Designing a minibinder for a phage tail fiber protein

The target is a phage tail fiber protein from Actinomycetes, possibly a single domain of it: MGSNGFTLYGETKMLTHLLKSGAVYGKLHTADAGDGTMNASVHTARQPVTFGDPDSNGVFELAAPVTWGVLSATEQLWGVSLWDASTAGHCVIIHEFAKPKNVFNGDNLKLSTLKVALPVVGL

The starting minibinder is: QKRDVDVNDDGDDDDDYGGSGTRINPSVLADLVIFQAKELGLDKEQTFRNFQRYFTPEQLVRLIKTNPKMRPFKDLLKDTFPDLYFYLQ

Backbone model:
């Protein structure tokens, strides 16, 4: 068993530091977000994101749904970016949805699941 | 009556095929590696080996430009990937 680098415990501490030691906010995108600054939805307000404690495999999941509320435009959504502040700040994570989602003016939009983990290394 | 829409709401069991994914900003991931290496008391060479587990050589060379905390690893990177280092400067 060759192991170079951080254990699962160490990677879990890294992600706990990133996801749970401060505020996290989600921003919607209509196409590839790049570094988080590209292709923003017209629904620009970032919404609070809260992660639960990781599972035994070091995977973090939302503790509660993220809600953007009632939409004012029809769009196709590509994914979400996670930020360390509600405005400005730094994009820390980009998540592309498994399938693009068509949303319509008047829809009440939420994201109920989002899983985050570091790559498993040395296995 | 509003339509409640969940971006992960589909009835198809074939989710995760063909393009879903999460990526961490490379500069942020580099900061996390440095954070954990410091917690464990790793030296510069040990820390550099951990960078190599999380990043491609190209990502590492580009991080010199985008993350000031990568400066102490510049010579190790140059010695390890000299052709790529020179090309991307």
């Amino acid at each position: 068993m060759g192991s170079n680098g951080f254990t699962l415990y160490g990677e879990t501490k890294m992600l706990t530091h990133l996801l749970k030691s401060g505020a996290v906010y989600g921003k919607l995108h209509t196409a590839d977000a790049g570094d988080g600054t590209m292709n923003a939805s017209v629904h620009t307000a970032r919404q609070p994101v809260t992660f639960g404690d990781p599972d035994s495999n070091g995977v973090f999941e939302l503790a509660a749904p993220v809600t953007w509320g009632v939409l004012s435009a029809t769009e196709q959504l590509w994914g979400v970016s996670l930020w360390d502040a509600s405005t400005a700040g730094h994009c820390v994570i980009i998540h592309e949805f498994a399938k693009p989602k068509n949303v319509f003016n008047g829809d009440n939009l939420k994201l109920s699941t989002l899983k985050v983990a570091l790559p498993v290394v040395g296995l | 009556q509003k339509r409640d829409v969940d971006v992960n709401d589909d009835g198809d069991d074939d989710d995760d095929y063909g393009g879903s994914g999460t990526r961490i900003n490379p500069s942020v991931l580099a900061d996390l590696v440095i954070f954990q290496a410091k917690e464990l008391g790793l030296d510069k060479e040990q820390t550099f080996r951990n960078f190599q587990r999380y990043f491609t050589p190209e990502q590492l060379v580009r991080l010199i430009k985008t993350n000031p905390k990568m400066r102490p690893f510049k010579d190790l990177l140059k010695d390890t990937f000299p052709d790529l280092y020179f090309y991307l400067q």

All structures and binding effects here are computed predictions, with no experimental measurements behind them.

Problem: What happens when the binder takes the loop substitutions D9N and D10E?

Solution: The design scores level with the start, which remains the current lead. Binder D10 forms a salt bridge with target K99, and D9 grazes target K101. Neither replacement holds a steady contact, so these interactions appear dispensable.

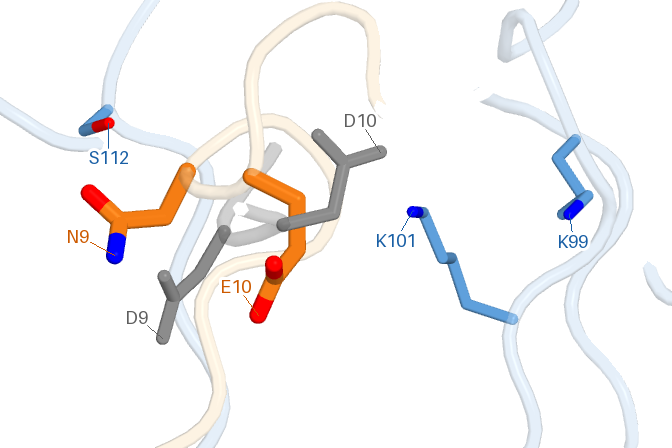
D10E and D9N near target K99, K101 and S112, with old side chains gray, new ones orange and target residues blue. The close-ups each come from a single predicted structure, whose polar contacts are dashed; only those that persist from model to model count as bonds in the text.

Problem: How do V5Y, in the binder's first strand, and V7E, just beyond it, fare?

Solution: They are predicted to weaken binding. Binder V5 and V7 pair with the target's N108–K110 backbone, and V7 nestles against target F97, L109 and L111. The pose shifts and the pairing is lost: Y5 touches only target D107, and E7 has no stable partner. A charge probably suits this greasy patch poorly, though Y5 may share the blame.

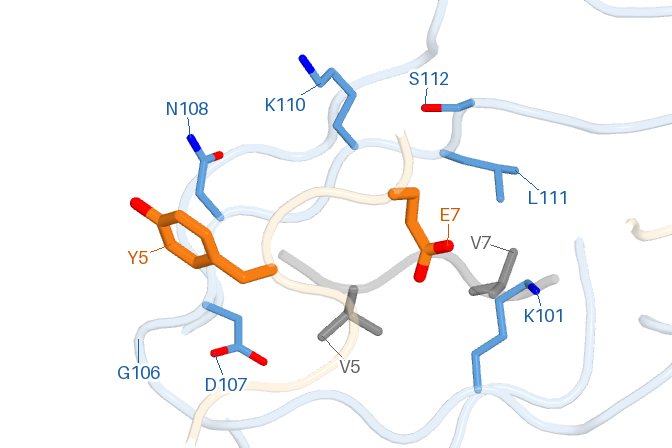
V7E and V5Y near target D107, N108, K110 and L111, with the old binder overlaid on the new pose.

Problem: What about loop substitution N25F with N50L and Y54I in the second helix?

Solution: The predicted loss is large, and no reliable pose emerges. In the current lead, binder N25 and N50 hydrogen-bond to the backbone of target C91 and F6, respectively, and Y54 bonds to target E11. The hydrophobic replacements cannot make these side-chain bonds, a plausible cause.

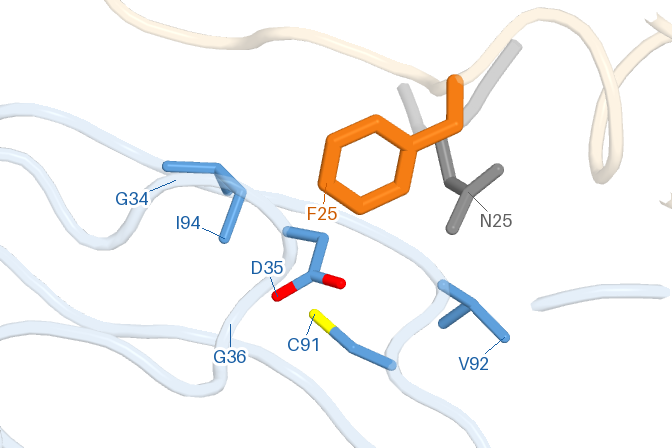
N25F beside target D35, C91 and V92.

Problem: What follows from Y17V in a loop, with L32P and A37I in the first helix?

Solution: The design scores far below the current lead and cannot be placed with confidence. Binder Y17 and A37 only skim the target, whereas L32 rests on target M14 and L18. Proline disrupts helices, making it the likeliest, though unproven, culprit.

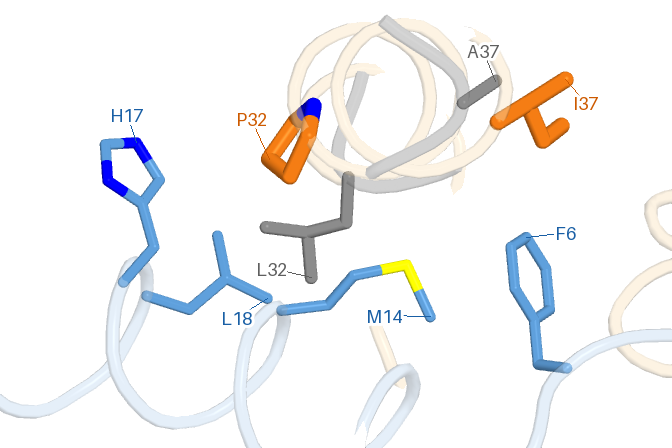
L32P and A37I near target F6, M14 and L18.

Problem: How does V5F fare alongside loop substitutions K2I and S20V?

Solution: The result is a predicted loss. Binder F5 reaches target V103 but gives up the backbone bond to target N108. I2 loses target V70, and V20 makes no lasting contact. An aromatic ring at position 5 may be too bulky for full strand pairing.

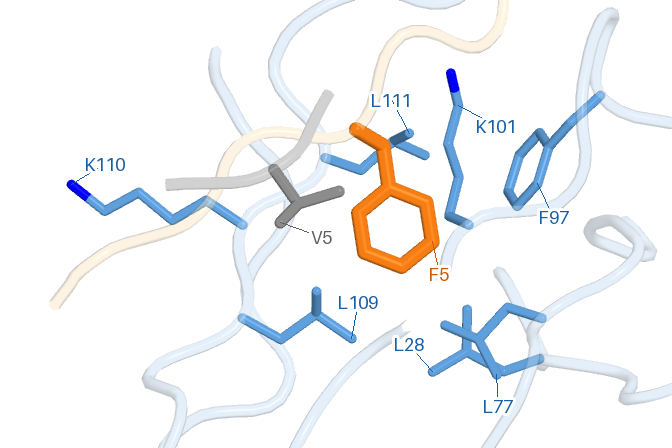
V5F near target K101, L109 and K110, with the old binder overlaid on the new pose.

Problem: What do loop substitutions Y17D and S20D do with R23F in the second strand?

Solution: Together they are predicted to weaken binding. Binder R23 lies against target I94, hydrogen-bonds to the G34 backbone and forms a salt bridge with D32. F23 retains only the backbone bond to I94, and the new aspartates make little or no contact. Losing arginine's reach and polar tip may be the cost.

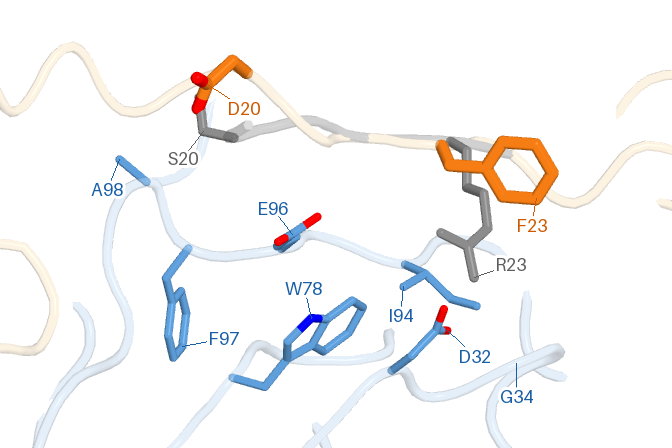
R23F and S20D near target D32, G34, I94 and E96.

Problem: How does the combination K2A, A37T and Y54N perform?

Solution: It gives a large predicted loss, with no trustworthy pose. Binder K2 normally touches target V70 and N108, A37 brushes target F6, and Y54 lies across target F6, E11 and V121. Both designs replacing Y54 lose their pose, hinting that its ring and hydroxyl matter, although neither isolates it.

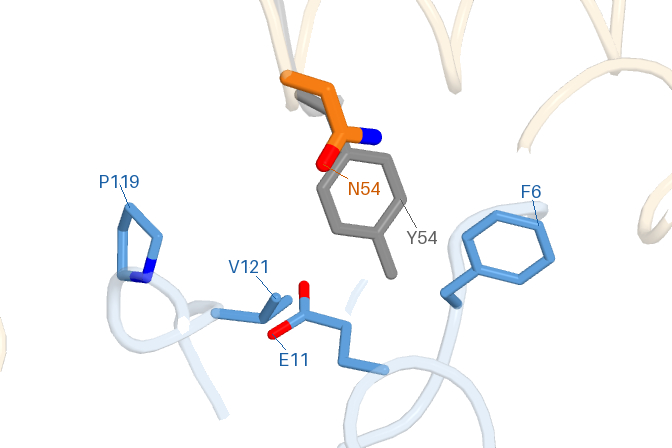
Y54N beside target F6, E11 and V121.

Problem: What is the effect of R23K with V33A in the first helix?

Solution: The pair scores below the current lead. Binder A33 still touches target F6, but K23, like F23, keeps only its backbone bond to target I94. Positive charge alone seems not to replace arginine's broad guanidinium group, though the smaller A33 could also contribute.

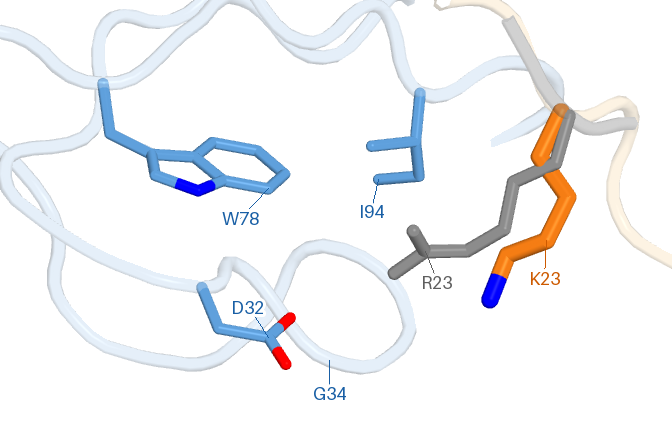
R23K near target D32, G34 and I94.

Problem: What comes of K2H, with Q59E in the third helix and N67D in a loop?

Solution: This is a predicted gain, and all three enter the current lead. Binder H2 keeps target V70 and trades N108 for G106, while Y54 picks up target L118. Positions 59 and 67 stay clear of the target, so the contacts leave the source of the gain unsettled.

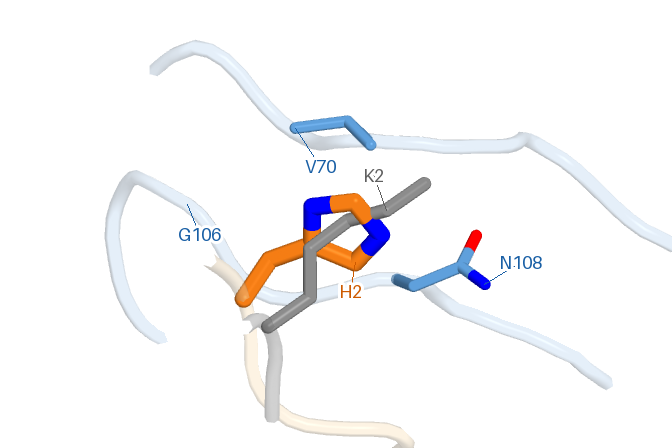
K2H near target V70, G106 and N108.

Problem: How do D6Q, in the first strand, and S20K compare?

Solution: They score far below the current lead. Binder D6 lies against target K110 and hydrogen-bonds to both the side chain and backbone of target S112. The longer Q6 only grazes them. K20 adds a backbone bond to target E96, but binder V7 loses target F97. A short polar side chain may fit position 6 better.

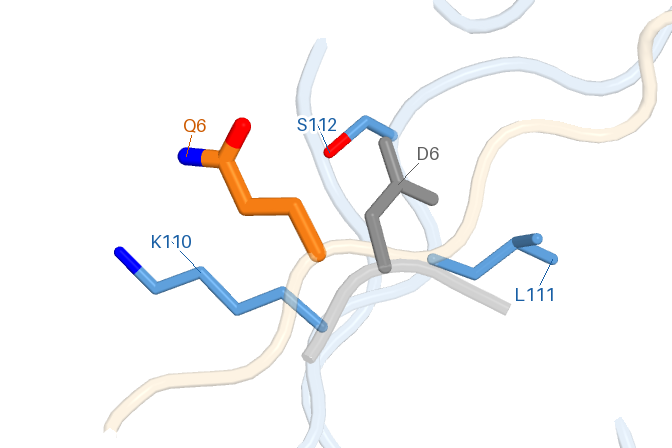
D6Q beside target K110, L111 and S112.

Problem: What about D6V, V7A and Y17Q?

Solution: These are predicted to weaken binding greatly. Binder V6 cannot make aspartate's side-chain bonds to target S112. A7 gains backbone bonds there and keeps target L111, but is too short for F97 and L109. Position 17 has no steady contact either way. The added backbone bonds apparently cannot make up for the side chains.

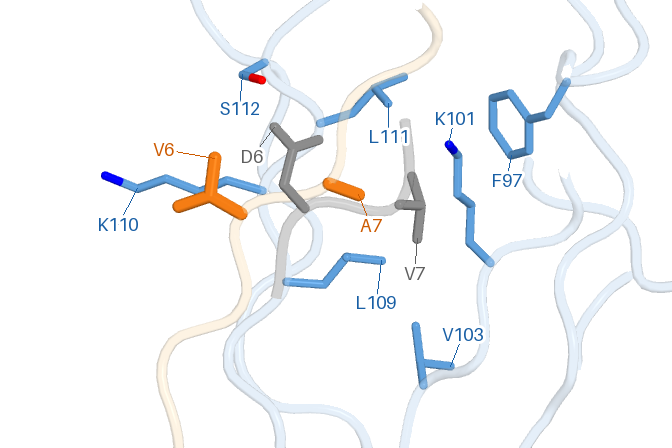
V7A and D6V near target F97, L109, L111 and S112.

Problem: What happens with D9N plus the helix substitutions L32A and N50A?

Solution: A predicted loss follows. Binder A32 still meets target M14 and L18, with less surface to bury. A50 keeps target F6 but loses the bond to its backbone and the contact with G5. Since D9N appeared earlier in a neutral design, the alanines are the likelier cause.

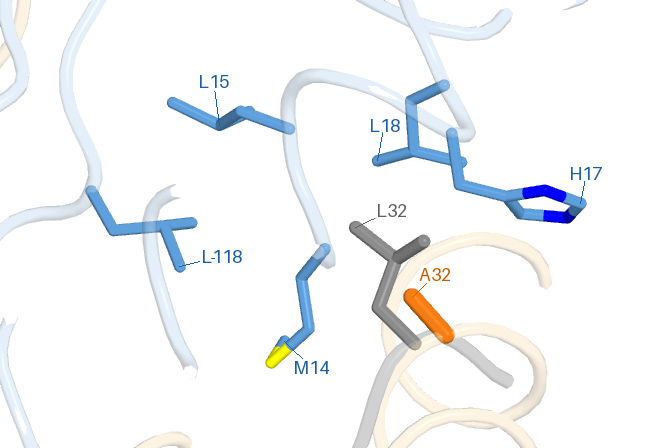
L32A near target M14, L15 and L18.

Problem: How does loop substitution R3K fare with helix substitutions F35Q and R53F?

Solution: The design ties with the current lead, which stays. Binder K3 loses target F104 and the D107 salt bridge, and Q35 loses target H17. F53 exchanges a salt bridge with target E11 for packing that includes N4, P119 and V121. The changes may offset one another, or each matter little.

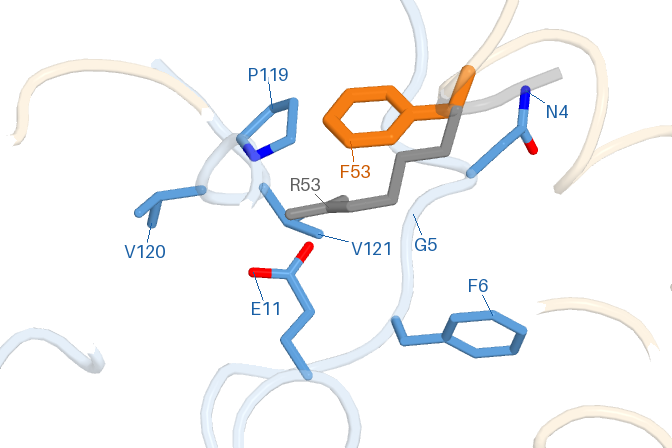
R53F among target N4, G5, E11, P119 and V121.

Problem: What do D10V, S20G and R53K bring?

Solution: The design scores above the current lead and replaces it. Binder K53 preserves the salt bridge to target E11 and the backbone bond to V121, adding a hydrogen bond to the F6 backbone and packing against V120. V10 and G20 touch the target only lightly. The slimmer lysine tip may fit better here, but its contribution is not isolated.

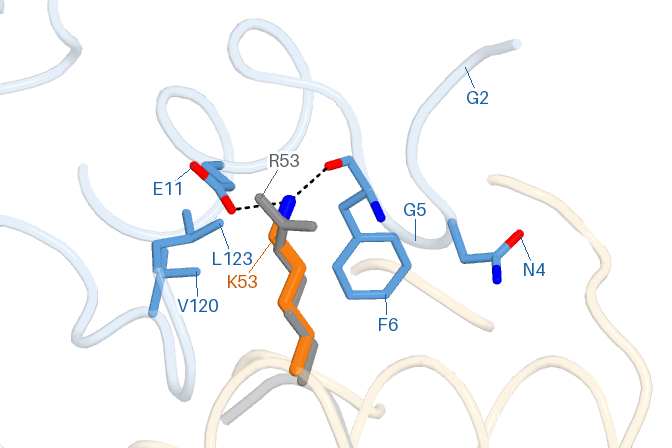
R53K near target F6, E11 and V120.

Problem: How do D6V, G21Q in the second strand and Q36L in the first helix perform?

Solution: They are predicted to weaken binding. Binder Q21 keeps the backbone bond to target E96, and L36 keeps target F6, G10 and M14. The clearest change is again at V6, which loses its bonds to target S112 while nearby V5 slips off target L109.

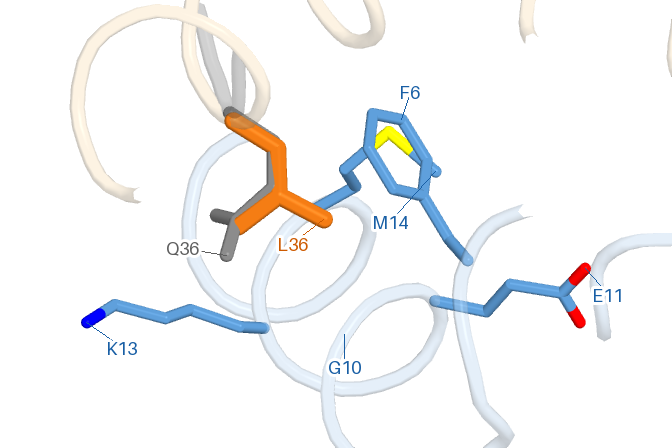
Q36L beside target F6, G10 and M14.

Problem: What if D6V is joined by loop substitutions F55L and F81Y?

Solution: The design scores far below the current lead. Binder V6 touches target K110 without bonding to S112, and V7 loses target L109. Position 55 still only skims target V121, and 81 makes no steady contact. D6V is the recurring suspect, though the other two could disturb the binder's fold.

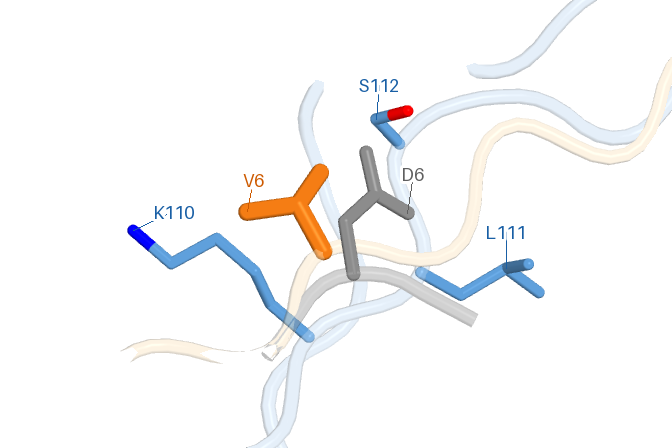
D6V beside target K110, L111 and S112.

Problem: What results from D6S, N25K and Q36M?

Solution: Predicted binding is about unchanged, and the current lead stands. Binder S6 retains a hydrogen bond to target S112, supporting the case for a short polar residue. K25 keeps its backbone bond to target V92 and swaps its C91 bond for one to D35. M36 keeps glutamine's partners and adds target K13.

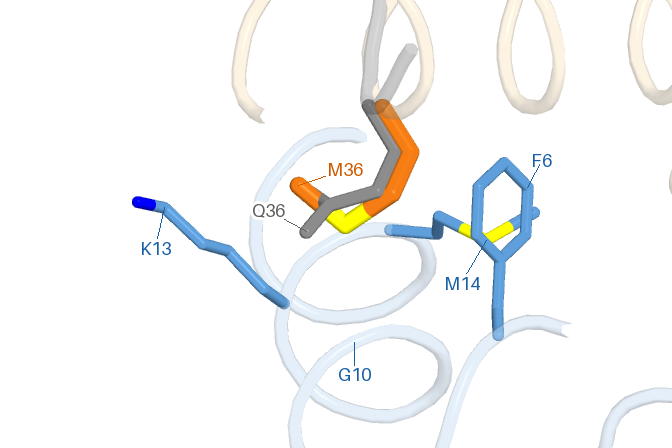
Q36M near target F6, G10, K13 and M14.

Problem: What do L29V and E39K, both in the first helix, do?

Solution: They bring a predicted gain and are carried forward. Binder V29 still touches target P119, while K39 gives up a salt bridge to target K13, and R23 loses its bridge to target D32. Binder I24 now reaches target V116 and L118, and L42 meets target F6. Closer hydrophobic packing may outweigh the lost bridges, though neither substitution can be credited alone.

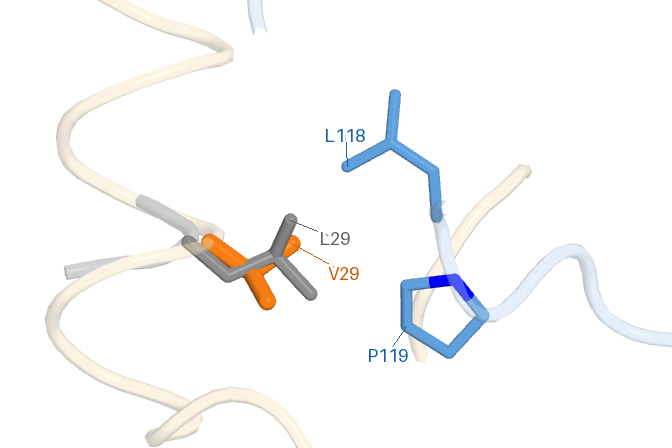
L29V beside target L118 and P119.

The best design carries K2H, D10V, S20G, L29V, E39K, R53K, Q59E and N67D. It scores far above the start and has a confidently predicted interface: QHRDVDVNDVGDDDDDYGGGGTRINPSVVADLVIFQAKKLGLDKEQTFRNFQKYFTPEELVRLIKTDPKMRPFKDLLKDTFPDLYFYLQ

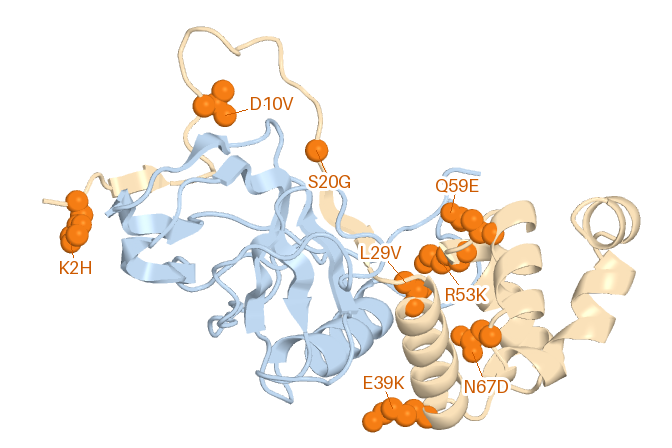
The final complex, with the target pale blue, the binder pale orange and the substituted side chains as orange spheres.

The predictions favor a binder that pairs backbones with two target stretches, N108–K110 and V92–E96. Along the first, they favor valine at binder positions 5 and 7, by target L109, F97 and L111, and aspartate or serine at 6 to bond with target S112. Along the second, they favor arginine at 23 against target I94 and G34, with isoleucine at 24 against I93, V116 and L118.

On the binder's helices, the favored side chains are leucine at 32 for target M14 and L18, and asparagine at 50, lysine at 53 and tyrosine at 54 around target F6 and E11. Salt bridges to target K99, K13 and D32 appear expendable. Because substitutions came in groups, the warnings are inferences: avoid aromatic rings at binder position 5, valine or glutamine at 6, glutamate or alanine at 7, phenylalanine or lysine at 23, proline or alanine at 32, and replacing N50 or Y54.